# Nanobody design review: a YCII-related domain

The target was a YCII-related domain-containing protein from an Actinomycetes bacterium.

Target sequence: MVVTVVLGTYTAPEADVVAGLPAHLVFLEELLADGRLLTGGRNVPGDGSVLVLHGVEPNDALAVLAPDPYVTSGVVRYEVAGAFLPGMLAPGLAEVLGDAS

Starting nanobody, numbered sequentially rather than by an antibody scheme: QVQLVESGGGLVQPGGSLRLSCAASGSDVGDNTMGWYRQAPGKQRELVAHIFSTGRIRYADSVKGRFTISRDNAKNTVYLQMNSLKPEDTAVYYCNEKRFSRGGYDGGYIYLYSSWGQGTQVTVSS

The two are predicted to dock like this:
Amino acid sequence: MVVTVVLGTYTAPEADVVAGLPAHLVFLEELLADGRLLTGGRNVPGDGSVLVLHGVEPNDALAVLAPDPYVTSGVVRYEVAGAFLPGMLAPGLAEVLGDAS
Amino acid sequence: QVQLVESGGGLVQPGGSLRLSCAASGSDVGDNTMGWYRQAPGKQRELVAHIFSTGRIRYADSVKGRFTISRDNAKNTVYLQMNSLKPEDTAVYYCNEKRFSRGGYDGGYIYLYSSWGQGTQVTVSS
């Protein structure tokens, strides 16, 4: 299945990012629970985030993320960075990405 | 310790209906992601339905329009209403609870944990 990489850019002050985090995490937990989110986190500069989606086509990614409270409150803007079919896997990832989904 | 106990499985003819129940203890079904999974012989366990803590619901494509997940927070119970059953629905059905906790070396990671029931057999056969 496809893996789609999404970049988030914070469009609000850090205080709003911190205040919105609990609701944002509840939304991410839903995607994690049904396997549409593999991982994500704050980017290294700290001014945004990275989300790694599974089984979500690049053209559908923003629609899947639209209900994110960060999006609806104007805290983050998401952009698709790219998508790929997993071909080279570290030990244990095959169960996560393909054979266990 | 979370315990999940499924009931309501059985033998039913094609086109029939069953209602599965999952009684939970040690957690509140309204606070967690609850779900139903199924496993047919020789196949991997697959998602049937989730009901999220927010009340949002997601179904597998193969059951949309035929199955309905719901919960009763007062009884701490989750249900799966299965209508228009097909032989392909034959499986052991498992209740699942997904919990999230912060962990890792410095508490910087969010971890997914699952609790599972023992399962209830559903057989759709003429």

Every structure and binding outcome here came from computation, not measurement.

## Step 1: Phe100 to Trp

The binder's Phe100, in CDR3, was changed to Trp. The phenyl ring had rested against the target's Glu29 and Leu32.

The mutation was flagged as probably binding more loosely than the starting design, which remained the current lead. The model could not place the variant on the target with confidence. The larger indole may have been too bulky for the site, though no reliable contacts were available to confirm that.

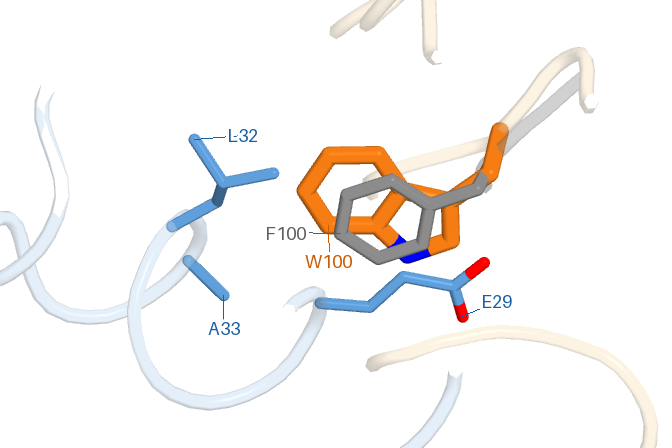
Phe100 to Trp beside target Glu29, Leu32 and Ala33, with the old side chain in gray, the new one in orange and target residues in blue. Here and below, any dashes link polar atoms that lie close in one sampled model; a bond that most other predictions lack is treated as absent in the text.

## Step 2: Thr33 to Met, Leu112 to His

This step changed Thr33 in CDR1 to Met and Leu112 in CDR3 to His. Thr33 had only grazed the target's Ala33, while Leu112 had packed against its Leu32.

The pair was a predicted loss for binding and was dropped. No dependable binding arrangement emerged. A polar imidazole is plausibly a poor partner for leucine, but the longer side chain at position 33 could also have been responsible.

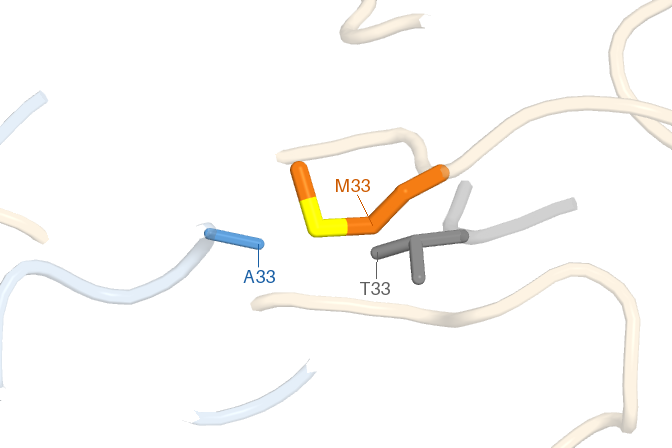
Thr33 to Met, shown with target Ala33.

## Step 3: Phe52 to Arg, Ser53 to Met, Arg58 to Lys

Three CDR2 residues changed: Phe52 to Arg, Ser53 to Met and Arg58 to Lys. Phe52 had lain against target Glu30, and Ser53 had brushed Val26. Arg58 had formed a salt bridge with target Asp34 while sitting close to the like-charged Arg36.

Per the model, the combination probably impaired recognition of the target, so the current lead stood. The variant's position was uncertain. Losing the flat ring, or exchanging a broad guanidinium for lysine's single amine, may have outweighed the extra positive charge near these acids.

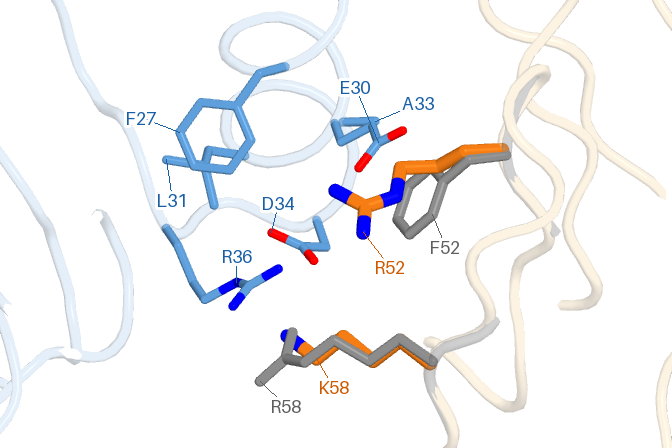
Phe52 to Arg and Arg58 to Lys, laid onto the earlier design's pose, with target residues including Glu30, Asp34 and Arg36.

## Step 4: Ser53 to Gln, Phe100 to Tyr

Ser53, at the edge of target Val26, became Gln. Phe100, against target Glu29 and Leu32, became Tyr.

On assessment, the binder was predicted to underperform the current lead and was set aside. It had no trustworthy pose. Together with step 1, this suggested little room for additions to the ring at position 100, although Gln53 could not be ruled out as the cause.

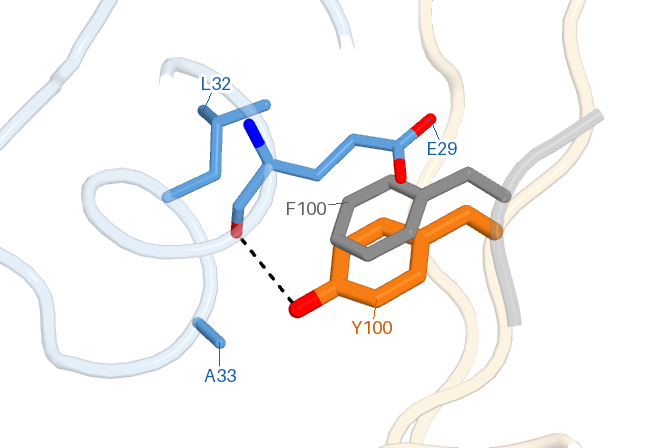
Phe100 to Tyr, shown with target Glu29, Leu32 and Ala33.

## Step 5: Phe52 to Val

Phe52, whose ring covered part of target Glu30, was changed to Val.

In this variant, the predicted association with the target was weaker than in the current lead, and Phe stayed. The model settled on no clear placement. Valine is hydrophobic but short and branched, so the site probably needed the reach and flat face of a ring.

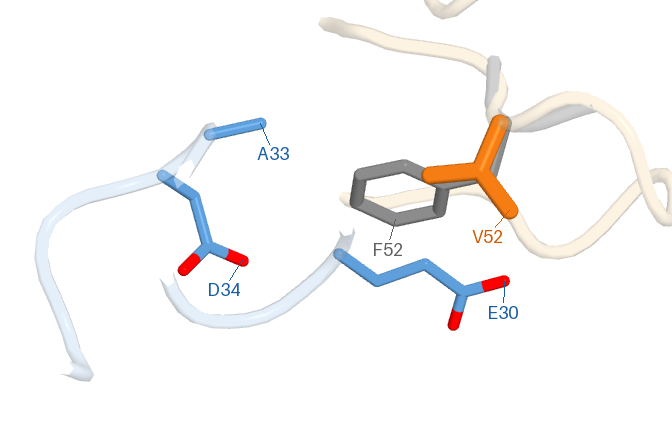
Phe52 to Val, laid onto the earlier design's pose, with target Glu30, Ala33 and Asp34.

## Step 6: Phe52 to Tyr

The same Phe52, packed against target Glu30, was changed to Tyr.

The short version: likely better binding, and the variant became the current lead. Tyr52 kept the contact with Glu30 and also reached target Asp34, packing against it and forming a hydrogen bond. The binder's His50 gained a hydrogen bond to Asp34 as well. The likely advantage was that tyrosine preserved the ring while presenting a hydroxyl to a carboxylate.

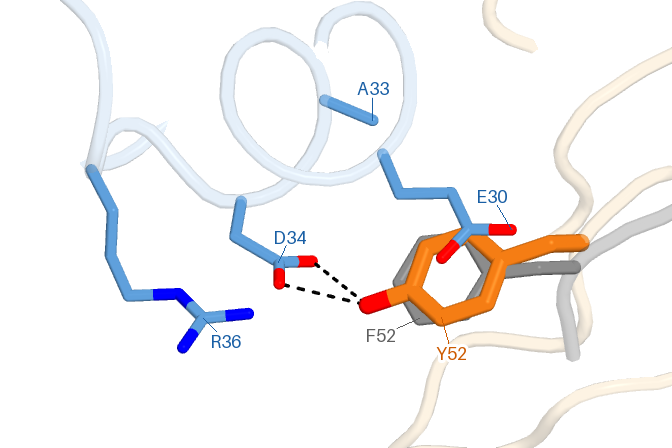
Phe52 to Tyr, shown with target Glu30, Ala33, Asp34 and Arg36.

## Step 7: Ile110 to Leu, Tyr111 to Phe, Ser114 to Asp

In CDR3, Ile110 became Leu, Tyr111 became Phe and Ser114 became Asp. In the current lead, Ile110 had only skimmed target Leu25 and Glu29, and the other two had made no consistent contact.

The set was flagged as probably looser in binding and was not kept. Leu110 packed against Glu29, while Phe111 and Asp114 stayed off the target. The contacts did not explain the decline. Altered loop shape or added negative charge near an acidic target were possible causes.

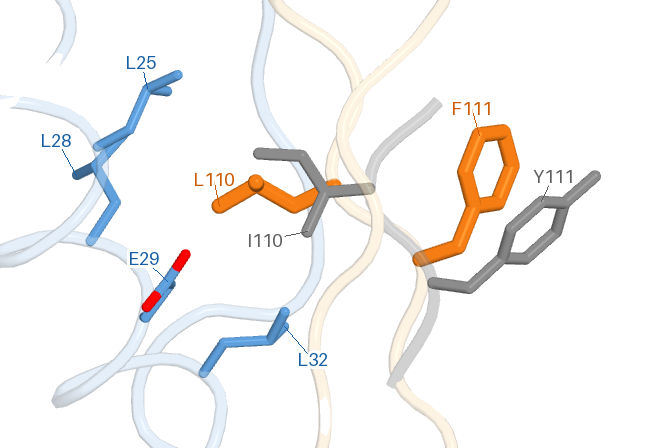
Ile110 to Leu and Tyr111 to Phe, shown with target Leu25, Leu28, Glu29 and Leu32.

## Step 8: Tyr109 to Thr, Leu112 to Met

Tyr109 was changed to Thr and Leu112 to Met, both in CDR3. Tyr109 had no lasting target contact, and Leu112 by now met target Leu32 only lightly.

The pair was a predicted gain for binding, and both mutations were carried forward. Met112 packed against Leu32, whereas Thr109 remained out of contact. Methionine's flexible, nonpolar chain may have reached the leucine more easily, but an indirect contribution from Thr109 could not be excluded.

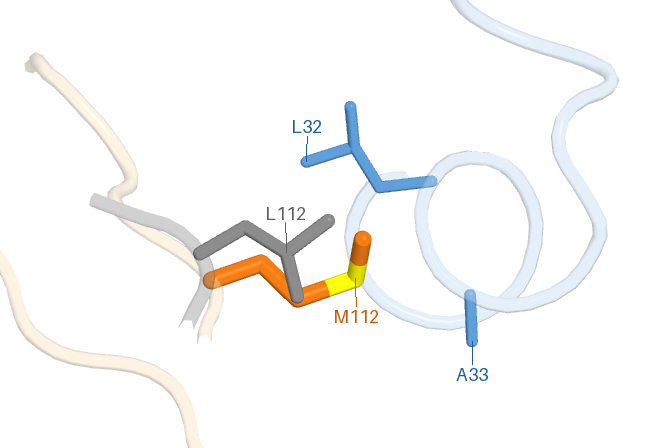
Leu112 to Met, shown with target Leu32 and Ala33.

## Step 9: His50 to Met

His50 in CDR2 was changed to Met. It had packed against target Ala33 and Asp34 and hydrogen-bonded to the latter.

Per the model, the mutation probably enhanced recognition of the target, and it joined the current lead. Met50 kept both packing contacts without the hydrogen bond. The binder's Tyr52 gained packing on target Ala33 and its Arg58 on Asp34, while its Thr33 lost contact with Ala33. A pliable nonpolar chain seemed to suit the alanine's methyl group, and with Tyr52 already bonded to Asp34, the histidine's bond may have been dispensable.

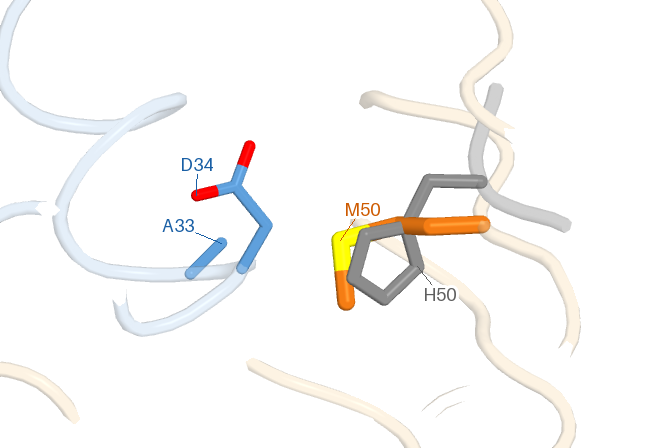
His50 to Met, shown with target Ala33 and Asp34.

## Step 10: Thr54 to Phe

Thr54 in CDR2, which hydrogen-bonded to target Glu30, was changed to Phe.

The assessment predicted that this binder would underperform the current lead, so Thr was retained. Phe54 packed against target Val26 but could not bond to Glu30. The new hydrophobic contact apparently did not repay the loss of a hydroxyl beside that carboxylate.

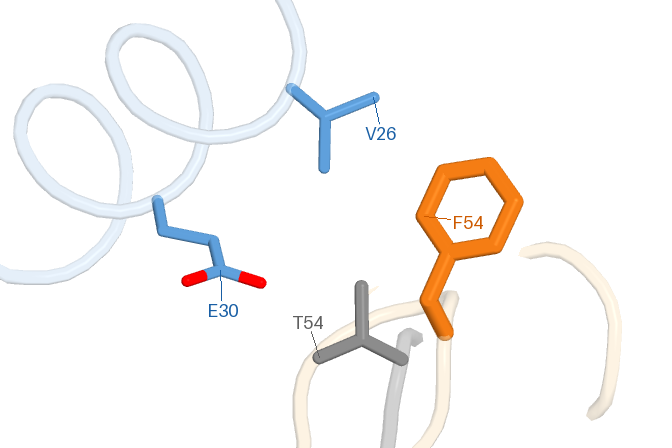
Thr54 to Phe, shown with target Val26 and Glu30.

## Step 11: Thr54 to Ile, Gly107 to Ser

Thr54, the hydrogen-bond partner of target Glu30, became Ile. Gly107 in CDR3, in marginal contact with target Leu25, became Ser.

For this variant, the modelled hold on the target was weaker than the current lead's, and neither mutation was kept. Ile54 traded the hydrogen bond for packing on Val26, and Ser107 had no regular contact. Isoleucine retains threonine's branching, so the result again pointed toward the missing hydroxyl, although replacing a flexible glycine may have contributed.

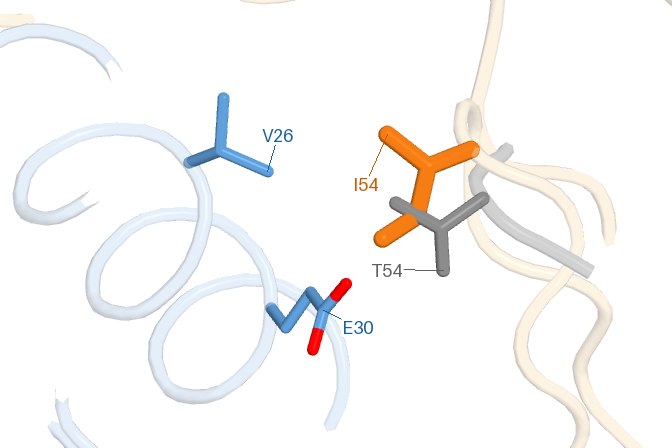
Thr54 to Ile, shown with target Val26 and Glu30.

## Step 12: Met50 to His, Tyr52 to Arg, Ile110 to Gln

Met50 reverted to His, Tyr52 became Arg and Ile110 became Gln. Met50 had lain against target Ala33 and Asp34. Tyr52 had touched both of those and Glu30, with a hydrogen bond to Asp34, and Ile110 had packed against Leu25, Glu29 and Leu32.

In short, binding was likely far worse, and the current lead was unchanged. No convincing complex was found. The mutations undid two earlier improvements and put a polar amide beside two leucines, so the damage may have been cumulative.

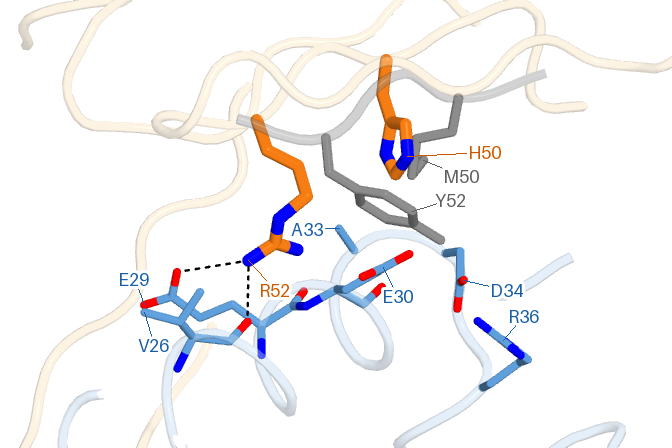
Tyr52 to Arg and Met50 to His, shown with target residues including Glu30, Ala33 and Asp34.

## Step 13: Asp28 to Asn, Ile110 to Val, Tyr111 to Arg

Asp28 in CDR1 became Asn, Ile110 became Val and Tyr111 became Arg. Only Ile110 had touched the target consistently, at Leu25, Glu29 and Leu32.

The set was flagged as probably binding more tightly, and all three mutations entered the current lead. Val110 kept Leu25 and Glu29 but no longer reached Leu32, and neither Asn28 nor Arg111 made a stable contact. No new contact accounted for the gain. A more positive binder may have suited the acidic target, or the smaller valine may have eased the loop's fit.

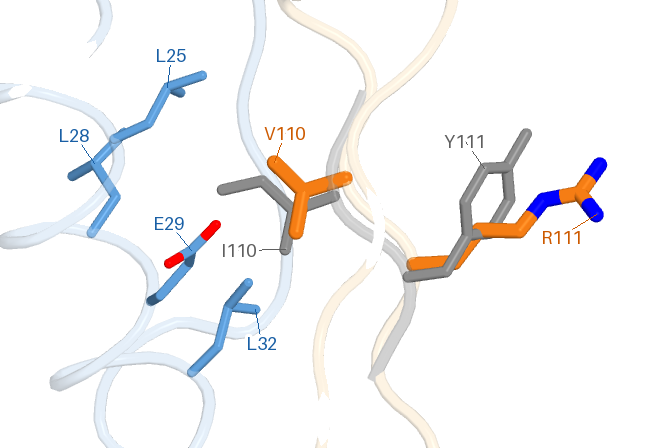
Ile110 to Val and Tyr111 to Arg, shown with target Leu25, Leu28, Glu29 and Leu32.

## Step 14: Tyr52 to Asn, Asp106 to Gln

Tyr52 was changed to Asn, and Asp106 in CDR3 to Gln. Tyr52 had packed on target Glu30 and Asp34 and hydrogen-bonded to Asp34. Asp106 had just brushed target Leu21 and Arg42.

The pair was a large predicted loss for binding and was discarded. Asn52 scarcely reached Glu30, and Gln106 only grazed Glu14, Val18 and Leu21. The binder's Arg56 gained packing on Glu30, but its Thr54 lost the hydrogen bond there, its Leu47 left Asp34 and its Phe100 left Ala33. Asparagine was probably too short to replace the ring and support its neighbors, though Gln106 was not tested alone.

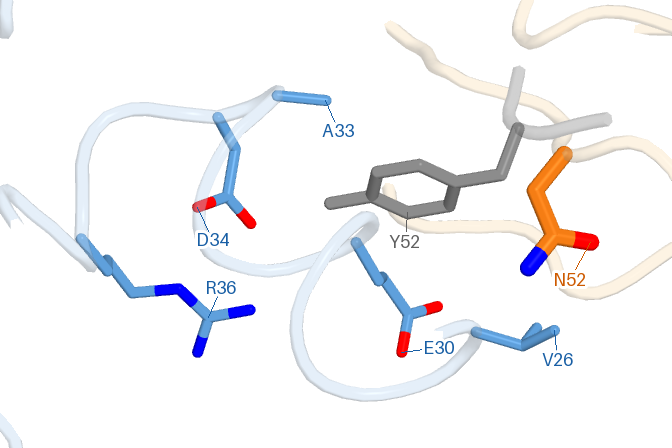
Tyr52 to Asn, shown with target residues including Glu30, Ala33 and Asp34.

## Step 15: Thr54 to Ser, Arg56 to Asp, Asp106 to Gly

Thr54 became Ser, Arg56 in CDR2 became Asp and Asp106 became Gly. Thr54 and Arg56 had held target Glu30 through a hydrogen bond and a salt bridge, respectively. Asp106 had lightly touched Leu21 and Arg42.

Per the model, these mutations probably impaired recognition severely, and none was adopted. The variant could not be placed reliably. Serine kept a hydroxyl, so the likeliest cause was the charge reversal at position 56, which would turn attraction to Glu30 into repulsion. The three effects could not be separated.

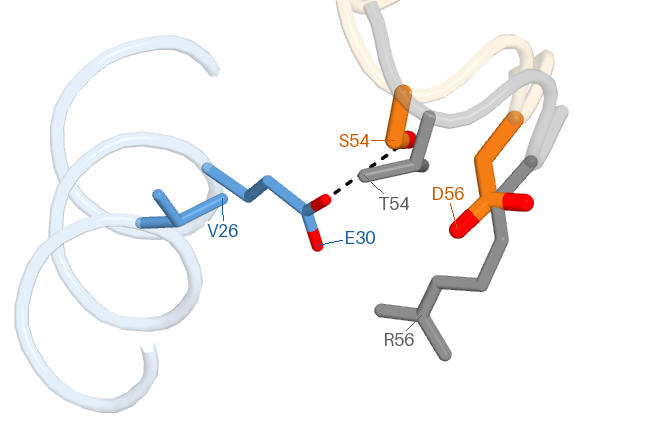
Arg56 to Asp and Thr54 to Ser, shown with target Val26 and Glu30.

## Step 16: Ser101 to Leu, Tyr105 to Pro

In CDR3, Ser101 became Leu and Tyr105 became Pro. Neither original residue had maintained contact with the target.

On assessment, the binder was predicted to perform about like the current lead, which was retained. Both new residues also stayed clear of the target, probably explaining the tolerance. The binder's framework Gln44 gained a hydrogen bond to the backbone of target Gly98, without evident benefit.

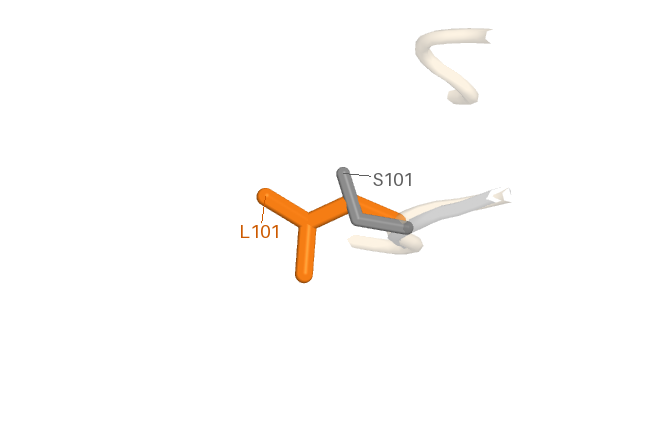
Ser101 to Leu, with no target residue close enough to be drawn.

## The final design

The best design came from step 13. It carried Asp28 to Asn, His50 to Met, Phe52 to Tyr, Tyr109 to Thr, Ile110 to Val, Tyr111 to Arg and Leu112 to Met. It was predicted to bind far better than the start, with a confidently modelled interface.

Final sequence: QVQLVESGGGLVQPGGSLRLSCAASGSNVGDNTMGWYRQAPGKQRELVAMIYSTGRIRYADSVKGRFTISRDNAKNTVYLQMNSLKPEDTAVYYCNEKRFSRGGYDGGTVRMYSSWGQGTQVTVSS

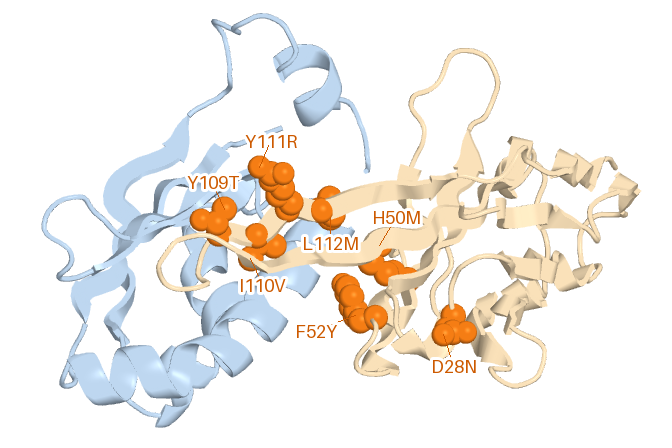
The whole final complex, with the target in pale blue, the binder in pale orange and side chains that differ from the start as orange spheres.

## What the target wanted from a binder

The predictions favored polar partners for the acids on the target's Leu25 to Asp34 helical stretch. Target Glu30 took a hydrogen bond from the binder's Thr54 and a salt bridge from Arg56. Target Asp34 took a hydrogen bond from Tyr52 and a salt bridge from Arg58, despite the nearby target Arg36. Target Glu29 paired with Arg102. The clearest preferences, each supported by single mutations, were a hydroxyl-bearing ring at position 52, Thr over Phe at 54, Met over His at 50 and Phe over Trp at 100.

Around those bonds, the predictions favored nonpolar packing. The binder's Met50, Phe100 and the chain of Lys98 covered target Ala33, Phe100 and Met112 met Leu32, and Val110 lay against Leu25 and Glu29. Framework Leu47, Gln44 and Tyr37 added contacts with target Asp34, Gly98 and Ser101, respectively.

The predictions disfavored losing the ring at 52, enlarging the ring at 100, or trading the hydroxyl at 54 for hydrophobic contact with target Val26. Acid at 56 and polar residues at 110 or 112 also looked unfavorable, though those appeared only alongside other mutations.